The target here is an excisionase family DNA binding protein from Actinomycetes, and the binder is a nanobody. The structures and every verdict on binding below come from computation, not from the bench.

Target sequence: MTESEKRNTISVTRNTTLPPWLSPRELADHLGLPIQTVYRWNTTGDGPAMAKIGRHVRYRREDVDAWLTARVRSAAA

Starting nanobody: QVQLQESGGGLVQAGGSLRLSCAVSGSLSSNTILGWYRQAPGKQREFVASIESDGSTYYRDSVKGRFTISRDNAKNTVYLQMNSLKPEDTAVYYCNALVPYDDDDDSVNFYWGQGTQVTVSS

Structure prediction before any mutation:
């Protein structure tokens, strides 16, 4: 039974399956993209807002969601 | 540790060309991205161009077709060839290295050069 099917029946892990702060690997896996693409965004500025905490890079889930929403083309536009 | 040293900046007339160089020393990783940023007075630092270890290049839209990033692995040097320069290209140009750790995908070091001034007169 997949995580998606569990959410459709009885699930307590719905909106919390992603951590509040994603690592580069978690972001890449979430989007189905190579991790090199996430590193590229850190250089080009094309990705979600990132935080550097020491040597670690993190993405706040709200910023990822907002960034994805902005990239979805609206039918009204 | 990675150290970056820019050179090649200067004053040039609109329509002219400059070639910036960035000497890179220290240990890089297999996923390292080298690049150029610029910062004009009163503006935020902005991405200009990058080159990845596999040779792939990326450019800010406003410089595509005019600027070319390249690297010479034997000299450990990154170049930015800037052609058809415009007054709006006036800025301090910074070399940058984004160095992910080979054994820790979550960890990245960012290294910056000191900057070199490019001034394009109209």
């Amino acid at each position: 039974m997949t995580e998606s099917e569990k959410r459709n029946t009885i699930s307590v892990t719905r909106n919390t399956t992603l951590p509040p702060w994603l690592s580069p690997r978690e972001l890449a896996d979430h989007l189905g993209l190579p991790i090199q693409t996430v590193y590229r965004w850190n250089t080009t500025g094309d990705g979600p807002a990132m935080a550097k905490i020491g040597r670690h890079v993190r993405y706040r889930r709200e910023d990822v969601d907002a960034w994805l929403t902005a990239r979805v083309r609206s039918a009204a536009a | 540790q990675v150290q970056l040293q820019e050179s090649g900046g200067g004053l040039v007339q609109a329509g002219g060309s400059l070639r910036l160089s960035c000497a890179v020393s220290g240990s890089l990783s297999s996923n390292t991205i080298l690049g150029w940023y610029r910062q004009a007075p009163g503006k935020q630092r902005e991405f200009v161009a990058s080159i990845e270890s596999d040779g792939s290049t990326y450019y800010r839209d406003s410089v595509k077709g005019r600027f070319t990033i390249s690297r010479d692995n034997a000299k450990n040097t990154v170049y930015l060839q800037m052609n058809s320069l415009k007054p709006e290209d006036t800025a301090v140009y910074y070399c940058n290295a984004l160095v992910p750790y080979d054994d820790d995908d979550d960890s990245v070091n960012f290294y910056w050069g000191q900057g070199t001034q490019v001034t394009v007169s109209s």

In the starting model, the nanobody sits across a helical face of the target and an adjoining strand and loop region. CDR1 and CDR2 cover the helix side: binder Asn31 and Ile33 lie near target Gln36, Tyr39 and Arg40, while binder Glu52 hydrogen-bonds to Gln36 and forms a salt bridge with Arg40. Framework residues Tyr37 and Phe47 reach target Thr43. The long CDR3 runs from the helix to the strands, with its Asp105 near target Arg25, its Val108 near Tyr39 and Val57, and its Phe110 against Lys52. Each step below is judged against the incumbent, the best design so far.

## Step 1: I33T/Y58D/S107K

Three binder positions change at once. Ile33 in CDR1 packs against target Tyr39, Arg40 and Thr43. Tyr58 in CDR2 hydrogen-bonds to Arg40 and lies against it. Ser107 in CDR3 hydrogen-bonds to Arg55 and His56.

Predicted binding is greatly reduced, and the starting design remains the incumbent. The model can't place this variant reliably, so there are no new contacts to read. One plausible factor is that S107K sets a positive charge near Arg55, but the three swaps can't be separated.

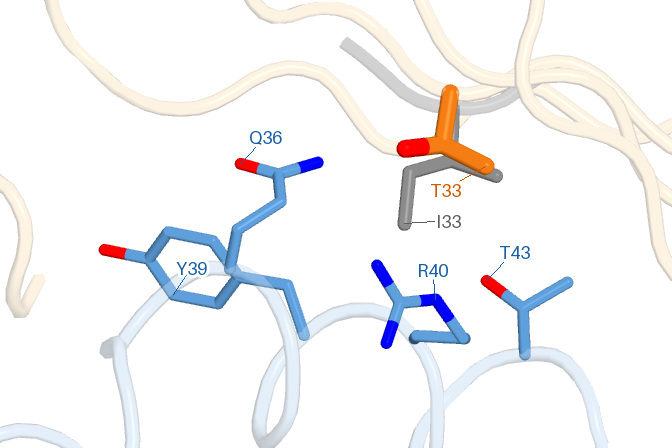
Close-up of I33T laid onto the earlier design's pose, with the old side chain in gray, the new one in orange and target residues Gln36, Tyr39, Arg40 and Thr43 in blue. In every panel, a dashed line is a polar contact in that particular model; the description keeps to bonds found in a majority of the models.

## Step 2: I33L

This step changes Ile33 alone, to its isomer leucine. The old side chain fills a spot between target Tyr39, Arg40 and Thr43.

Predicted binding is reduced, so Ile33 stays. Leu33 still packs on Tyr39 and Arg40 but no longer on Thr43. Nearby, binder Asn31 loses its packing on Tyr39, and Glu52 loses its hydrogen bond to Gln36. The two side chains are equally greasy, so the likely issue is shape: leucine branches at a different point and seems to fill this spot less well.

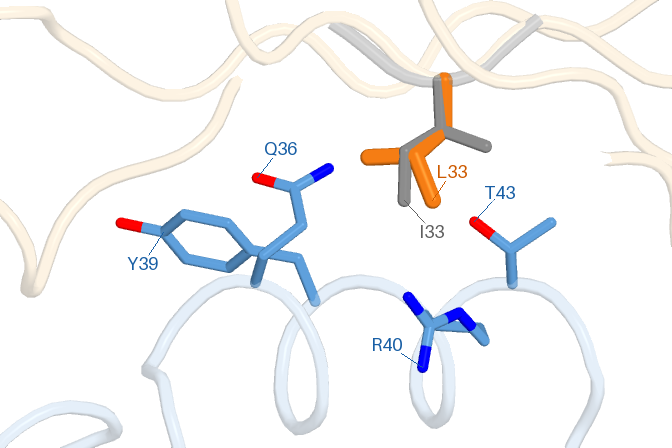
Close-up of I33L, with target residues Gln36, Tyr39, Arg40 and Thr43.

## Step 3: Y58W/Y101H/V108A

Tyr58 is the Arg40 partner described in step 1. Tyr101, in CDR3, packs on target Arg55. Val108, also in CDR3, packs on Tyr39 and Val57 and pairs backbone to backbone with Arg55.

The trio leaves predicted binding greatly reduced, and none of it is kept. Trp58 still lies on Arg40 but has no hydrogen bond to it, His101 holds no steady contact, and Ala108 keeps only the backbone pairing. A likely contributor is the lost tyrosine hydroxyl at position 58, though the model doesn't say which swap costs most.

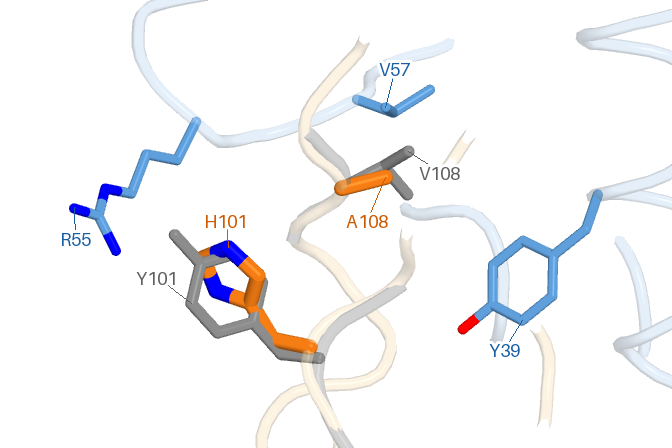
Close-up of V108A and Y101H, with target residues Tyr39, Arg55 and Val57.

## Step 4: Y58E/S107Y

Two positions come up again. Tyr58 still hydrogen-bonds to target Arg40, and the small Ser107 still sits against Arg55, with hydrogen bonds to Arg55 and His56. One swap brings a negative charge, the other a large aromatic ring.

Here too, predicted binding is greatly reduced and the incumbent stands. No dependable pose comes out, so the contacts can't explain the result. Glutamate might have been expected to suit Arg40, but opposite charge evidently doesn't rescue this pair of swaps. The bulk of Tyr107 may be part of the problem.

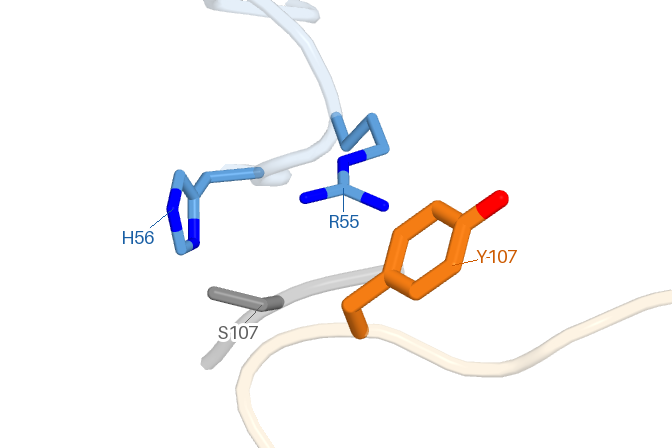
Close-up of S107Y, with target residues Arg55 and His56.

## Step 5: D105P/S107A

Both swaps are in CDR3. Asp105 makes a salt bridge with target Arg25, packs on Arg25 and Ile35, and uses its backbone to hydrogen-bond to Tyr39. Ser107 has the Arg55 and His56 contacts already described. Both new side chains are uncharged and can't make side-chain hydrogen bonds.

Predicted binding is improved, and D105P/S107A becomes the incumbent. Pro105 keeps the packing on Arg25 and the backbone bond to Tyr39, while Ala107 keeps its packing on Arg55. Elsewhere, binder Asn31 gains a side-chain hydrogen bond to Gln36, Leu98 now packs on Tyr39, and Asp104 hydrogen-bonds to His56. These gains may outweigh the lost polar contacts, but the credit can't be divided between the two swaps.

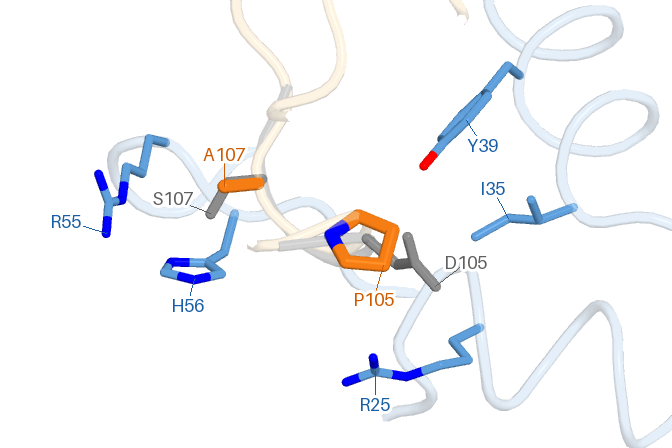
Close-up of D105P and S107A, with target residues Arg25, Ile35, Tyr39, Arg55 and His56.

## Step 6: L98Q

Leu98, at the start of CDR3, packs on target Tyr39 and Asn42. The swap replaces a greasy side chain with a polar one of similar size.

Predicted binding is improved again, this time from a single change, and L98Q joins the incumbent. Gln98 keeps the packing on both residues and adds side-chain hydrogen bonds to the backbone of Tyr39 and to Asn42 and Thr43. The likely reason is polarity: this patch offers hydrogen-bonding groups that leucine can't use.

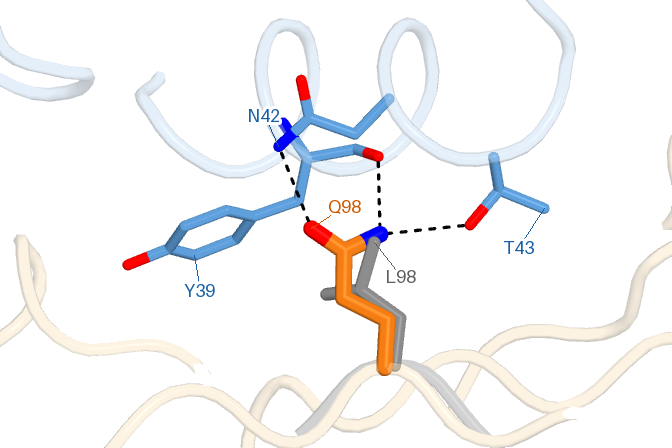
Close-up of L98Q, with target residues Tyr39, Asn42 and Thr43.

## Step 7: N31G/Y58G

Two side chains are removed. Asn31 in CDR1 hydrogen-bonds to target Gln36 through both its backbone and its side chain, and packs on Gln36 and Tyr39. Tyr58 keeps its hydrogen bond to Arg40 and its packing there.

Predicted binding is reduced, so both residues stay. Gly31 retains only the backbone bond to Gln36, and Gly58 touches nothing steadily. The likely reason is simple loss of contact, since glycine has no side chain to offer, but the pair doesn't show which loss matters more.

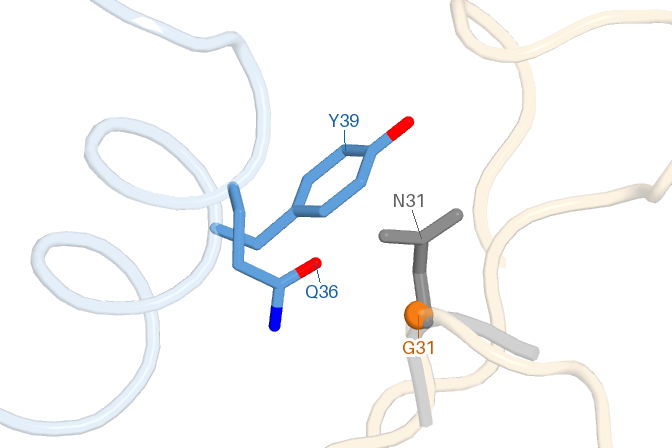
Close-up of N31G, with target residues Gln36 and Tyr39.

## Step 8: Q98L/P105D/N109P

Two of these swaps restore starting residues: Gln98, with its hydrogen bonds around Tyr39, Asn42 and Thr43, returns to leucine, and Pro105 returns to aspartate. The third replaces Asn109, which sits only loosely near target Arg55.

The combination leaves predicted binding greatly reduced, and the incumbent is unchanged. Leu98 packs on Tyr39 and Asn42 without hydrogen bonds. Asp105 regains its salt bridge with Arg25 but loses the backbone bond to Tyr39. Binder Asp106 also loses a bond to the backbone of Arg25, and Phe110 its packing on Val57. The lost polar contacts of Gln98 probably contribute, while the share due to N109P is unknown.

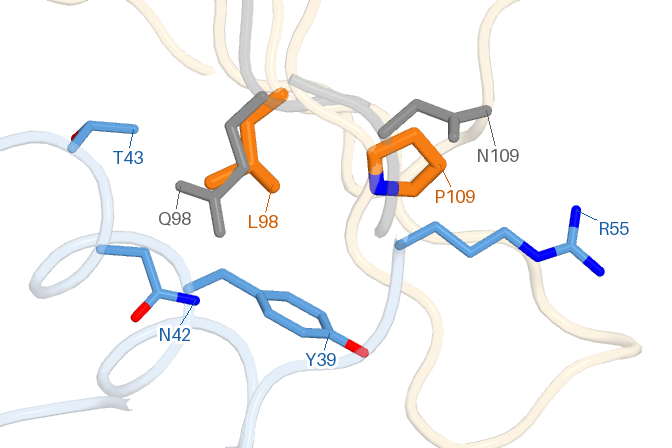
Close-up of Q98L and N109P, with target residues Tyr39, Asn42, Thr43 and Arg55.

## Step 9: D102E

Asp102 is in the acidic stretch of CDR3 and has no steady contact with the target. Glutamate keeps the negative charge and lengthens the side chain slightly.

Predicted binding is essentially unchanged, and the swap isn't carried forward. Glu102 makes no steady contact either. With the charge kept and nothing touched before or after, there is little here for the target to notice.

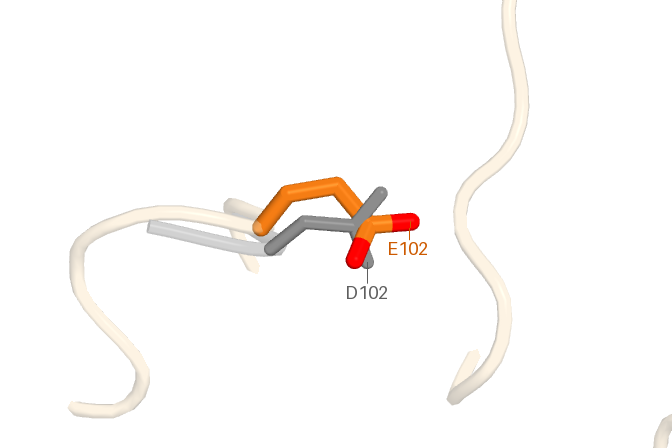
Close-up of D102E, where no target residue is close enough to be drawn.

## Step 10: F110R

Phe110, near the end of CDR3, now packs on target Met50, Lys52 and Val57. Arginine replaces its ring with a long, positively charged chain.

Predicted binding is greatly reduced, so Phe110 remains. Arg110 still packs on Lys52, but it puts like charge beside it and loses Met50 and Val57. Gln98 and Asn31 also lose some of their contacts, while Ala107 gains packing on His56. A charged group seems a poor replacement for a greasy ring on this patch, and the nearby lysine probably makes it worse.

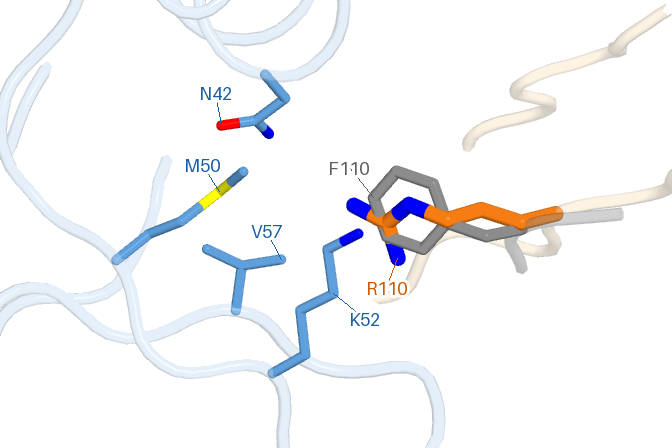
Close-up of F110R, with target residues Asn42, Met50, Lys52 and Val57.

## Step 11: Y58Q/D104S

Tyr58 is again the hydrogen-bonding partner of target Arg40. Asp104, in CDR3, lies loosely near Arg25 and His56. Both replacements are polar and uncharged.

Predicted binding is reduced, and neither swap is kept. Gln58 packs on Arg40 and Thr44 but doesn't recover the hydrogen bond, and Ser104 has no steady contact. Losing the tyrosine's bond to Arg40 is a reasonable suspect, as is losing a negative charge near Arg25.

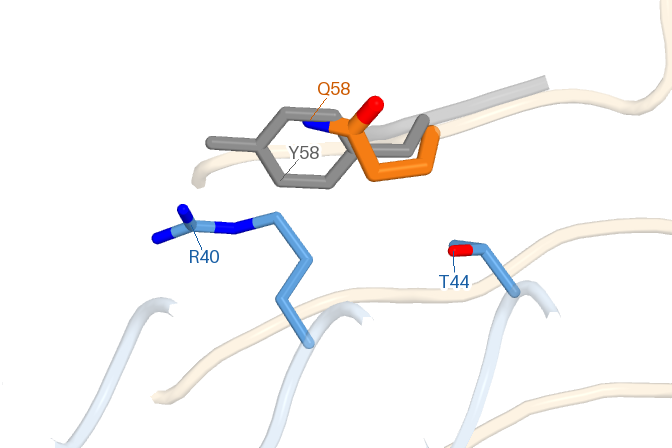
Close-up of Y58Q, with target residues Arg40 and Thr44.

## Step 12: P100K

Pro100, in CDR3, packs on target Tyr39. Lysine is longer, flexible and positively charged.

Predicted binding is greatly reduced, and Pro100 stays. Lys100 still packs on Tyr39, so the direct contact survives. What disappears is Asn31's whole set of contacts with Gln36. New contacts from Val108 to Lys52 and from Phe110 to Asn42 don't compensate. A bulky charge in place of a compact nonpolar residue may disturb the neighborhood, but the contacts don't fully explain so large a drop.

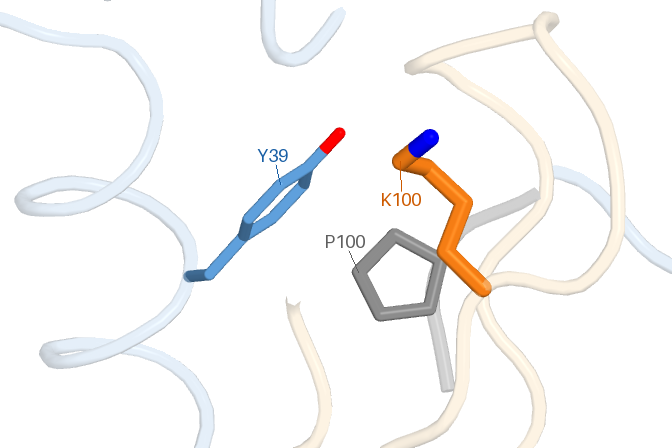
Close-up of P100K, with target residue Tyr39.

## Step 13: N31H/P100D/F110E

Three contact residues change together: Asn31, bonded to target Gln36; Pro100, on Tyr39; and Phe110, on Met50, Lys52 and Val57. Two of the new side chains are negatively charged.

Predicted binding is greatly reduced, and nothing is carried forward. The model gives no pose worth interpreting. Glu110 could in principle attract Lys52, yet it also gives up the greasy ring, which may matter more. The separate effects remain unknown.

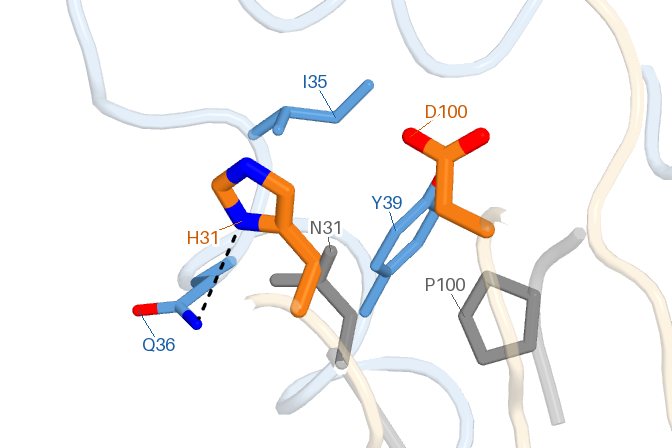
Close-up of N31H and P100D, with target residues Ile35, Gln36 and Tyr39.

## Step 14: Q98I

Gln98 holds target Tyr39, Asn42 and Thr43 through side-chain hydrogen bonds, and packs on the first two. Isoleucine is nonpolar and branched.

Predicted binding is greatly reduced, so Gln98 stays. Ile98 packs on Asn42 and Thr43, but the hydrogen bonds and the Tyr39 packing are gone; Phe110 picks up packing on Asn42. As in step 6, the likely explanation is that a greasy side chain can't satisfy the polar groups here.

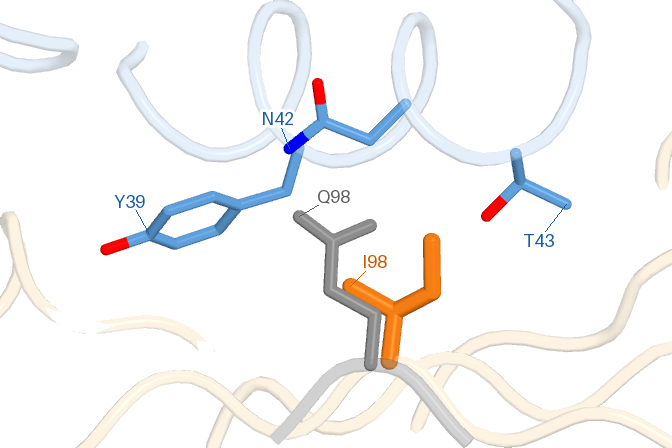
Close-up of Q98I, with target residues Tyr39, Asn42 and Thr43.

## Step 15: S50R/A107V

Ser50, in CDR2, sits close to target Thr43 and Thr44 without a firm contact. Ala107, in CDR3, packs on Arg55. Both swaps add size, and S50R adds positive charge as well.

Predicted binding is greatly reduced, and the incumbent holds. With no reliable pose, there are no new contacts to compare. Crowding is a fair guess, because both old residues are small and close to the target, but the swaps aren't separated.

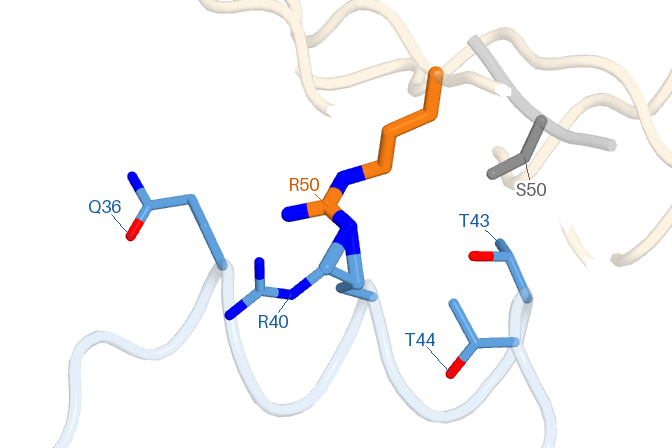
Close-up of S50R, with target residues Gln36, Arg40, Thr43 and Thr44.

## Step 16: S29T/V108A/N109D

Ser29, in CDR1, has no steady contact. Val108 packs on target Tyr39 and Val57 and pairs through its backbone with Arg55. Asn109 lies loosely near Arg55. The swaps add a methyl group, trim a side chain and introduce a negative charge, in that order.

Predicted binding is improved, and all three swaps join the incumbent. Thr29 still touches nothing. Ala108 loses the side-chain packing but keeps the Arg55 pairing and gains a backbone hydrogen bond to Lys52. Asp109 sits loosely near Lys52 and Arg55, where its negative charge plausibly helps. Gln98 loses its packing on Asn42. The gain belongs to the trio.

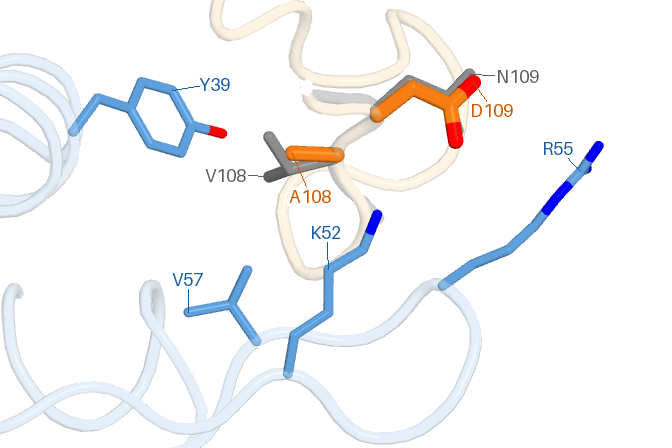
Close-up of V108A and N109D, with target residues Tyr39, Lys52, Arg55 and Val57.

## Step 17: F110Y

Phe110 packs on target Met50, Lys52 and Val57. Tyrosine keeps the aromatic ring and adds a hydroxyl.

Predicted binding is reduced, and phenylalanine is retained. Tyr110 still packs on Lys52 and Val57 but not on Met50. Two backbone hydrogen bonds also go, from Asp106 to Val57 and from Ala108 to Lys52, while Ala107 gains packing on His56. The added polar group probably suits this greasy contact less well.

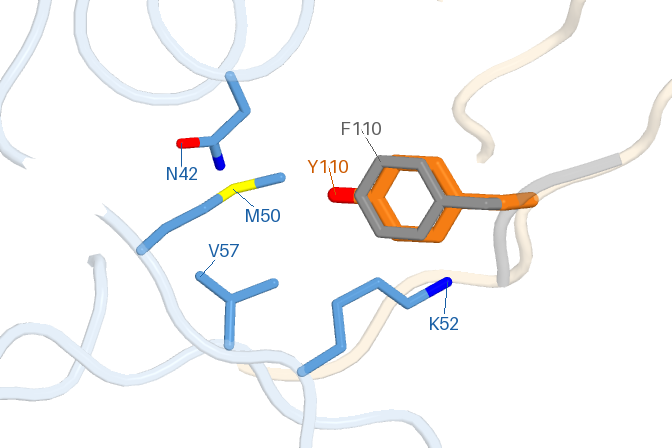
Close-up of F110Y, with target residues Asn42, Met50, Lys52 and Val57.

## Step 18: N31L/I33L

Both swaps are in CDR1. Asn31 hydrogen-bonds to target Gln36 through backbone and side chain, and packs on Gln36 and Tyr39. Ile33 packs on Tyr39, Arg40 and Thr43.

Predicted binding is greatly reduced, and neither swap is kept. Leu31 packs only on Tyr39, with both bonds to Gln36 gone, and Leu33 again misses Thr43. Leucine's inability to replace asparagine's polar side chain is a likely part of the loss, on top of the poorer fit already seen with I33L.

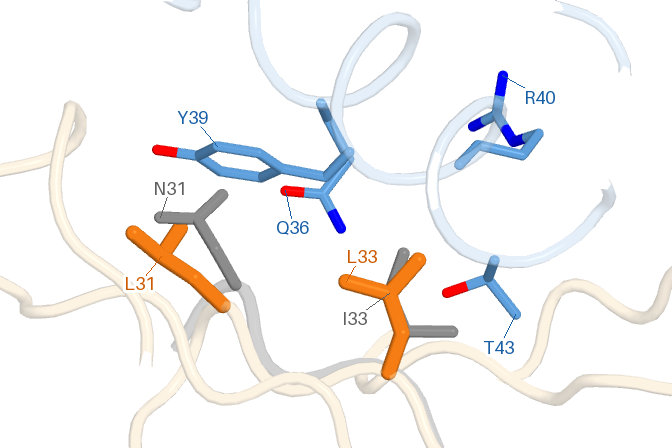
Close-up of I33L and N31L, with target residues Gln36, Tyr39, Arg40 and Thr43.

## The final design and what this target wants

The best design is the incumbent from step 16, carrying S29T/L98Q/D105P/S107A/V108A/N109D. Its predicted binding is greatly improved over the start.

Final nanobody: QVQLQESGGGLVQAGGSLRLSCAVSGSLTSNTILGWYRQAPGKQREFVASIESDGSTYYRDSVKGRFTISRDNAKNTVYLQMNSLKPEDTAVYYCNAQVPYDDDPDAADFYWGQGTQVTVSS

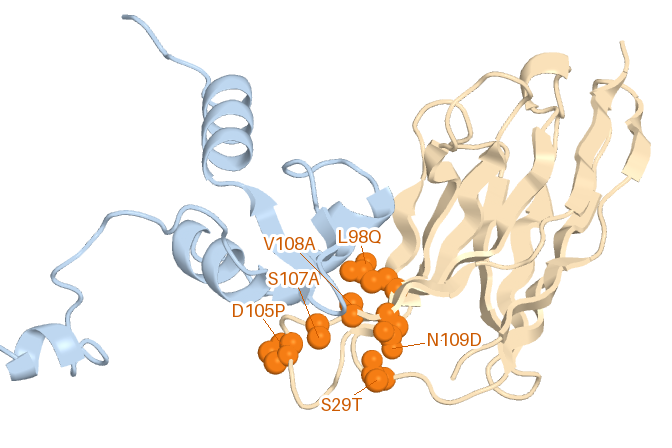
The whole final complex, with the target in pale blue, the binder in pale orange and the side chains that differ from the start as orange spheres.

On the helix side, the predictions favor a polar side chain at position 98 that can hydrogen-bond around target Tyr39, Asn42 and Thr43. This is the best-supported lesson, since glutamine beats leucine and isoleucine in single swaps. They also favor isoleucine at 33, where leucine alone does worse. Asn31, bonded to Gln36, and Tyr58, bonded to Arg40, look worth keeping: every replacement tried does worse, though always alongside other swaps.

On the strand side, position 110 wants a purely greasy aromatic ring against Met50, Lys52 and Val57. Tyrosine and arginine each do worse alone, and glutamate fails in company. Pro100 is best left as a compact nonpolar residue beside Tyr39, since lysine alone is costly there.

At position 107, small seems to be the rule: alanine appears in the improved design, while lysine, tyrosine and valine all appear in failed combinations. Proline at 105, alanine at 108 and aspartate at 109 belong to successful combinations, so their individual value is unproven. V108A also appears in a poor combination, which shows how much the company matters.

The things to avoid are positive charge near Lys52, extra bulk near Arg55, and greasy side chains where Gln98 makes its hydrogen bonds. An opposite charge isn't a guaranteed fix either: restoring the salt bridge to Arg25 in step 8 doesn't rescue that combination. Whether any of these designs binds in reality remains to be tested.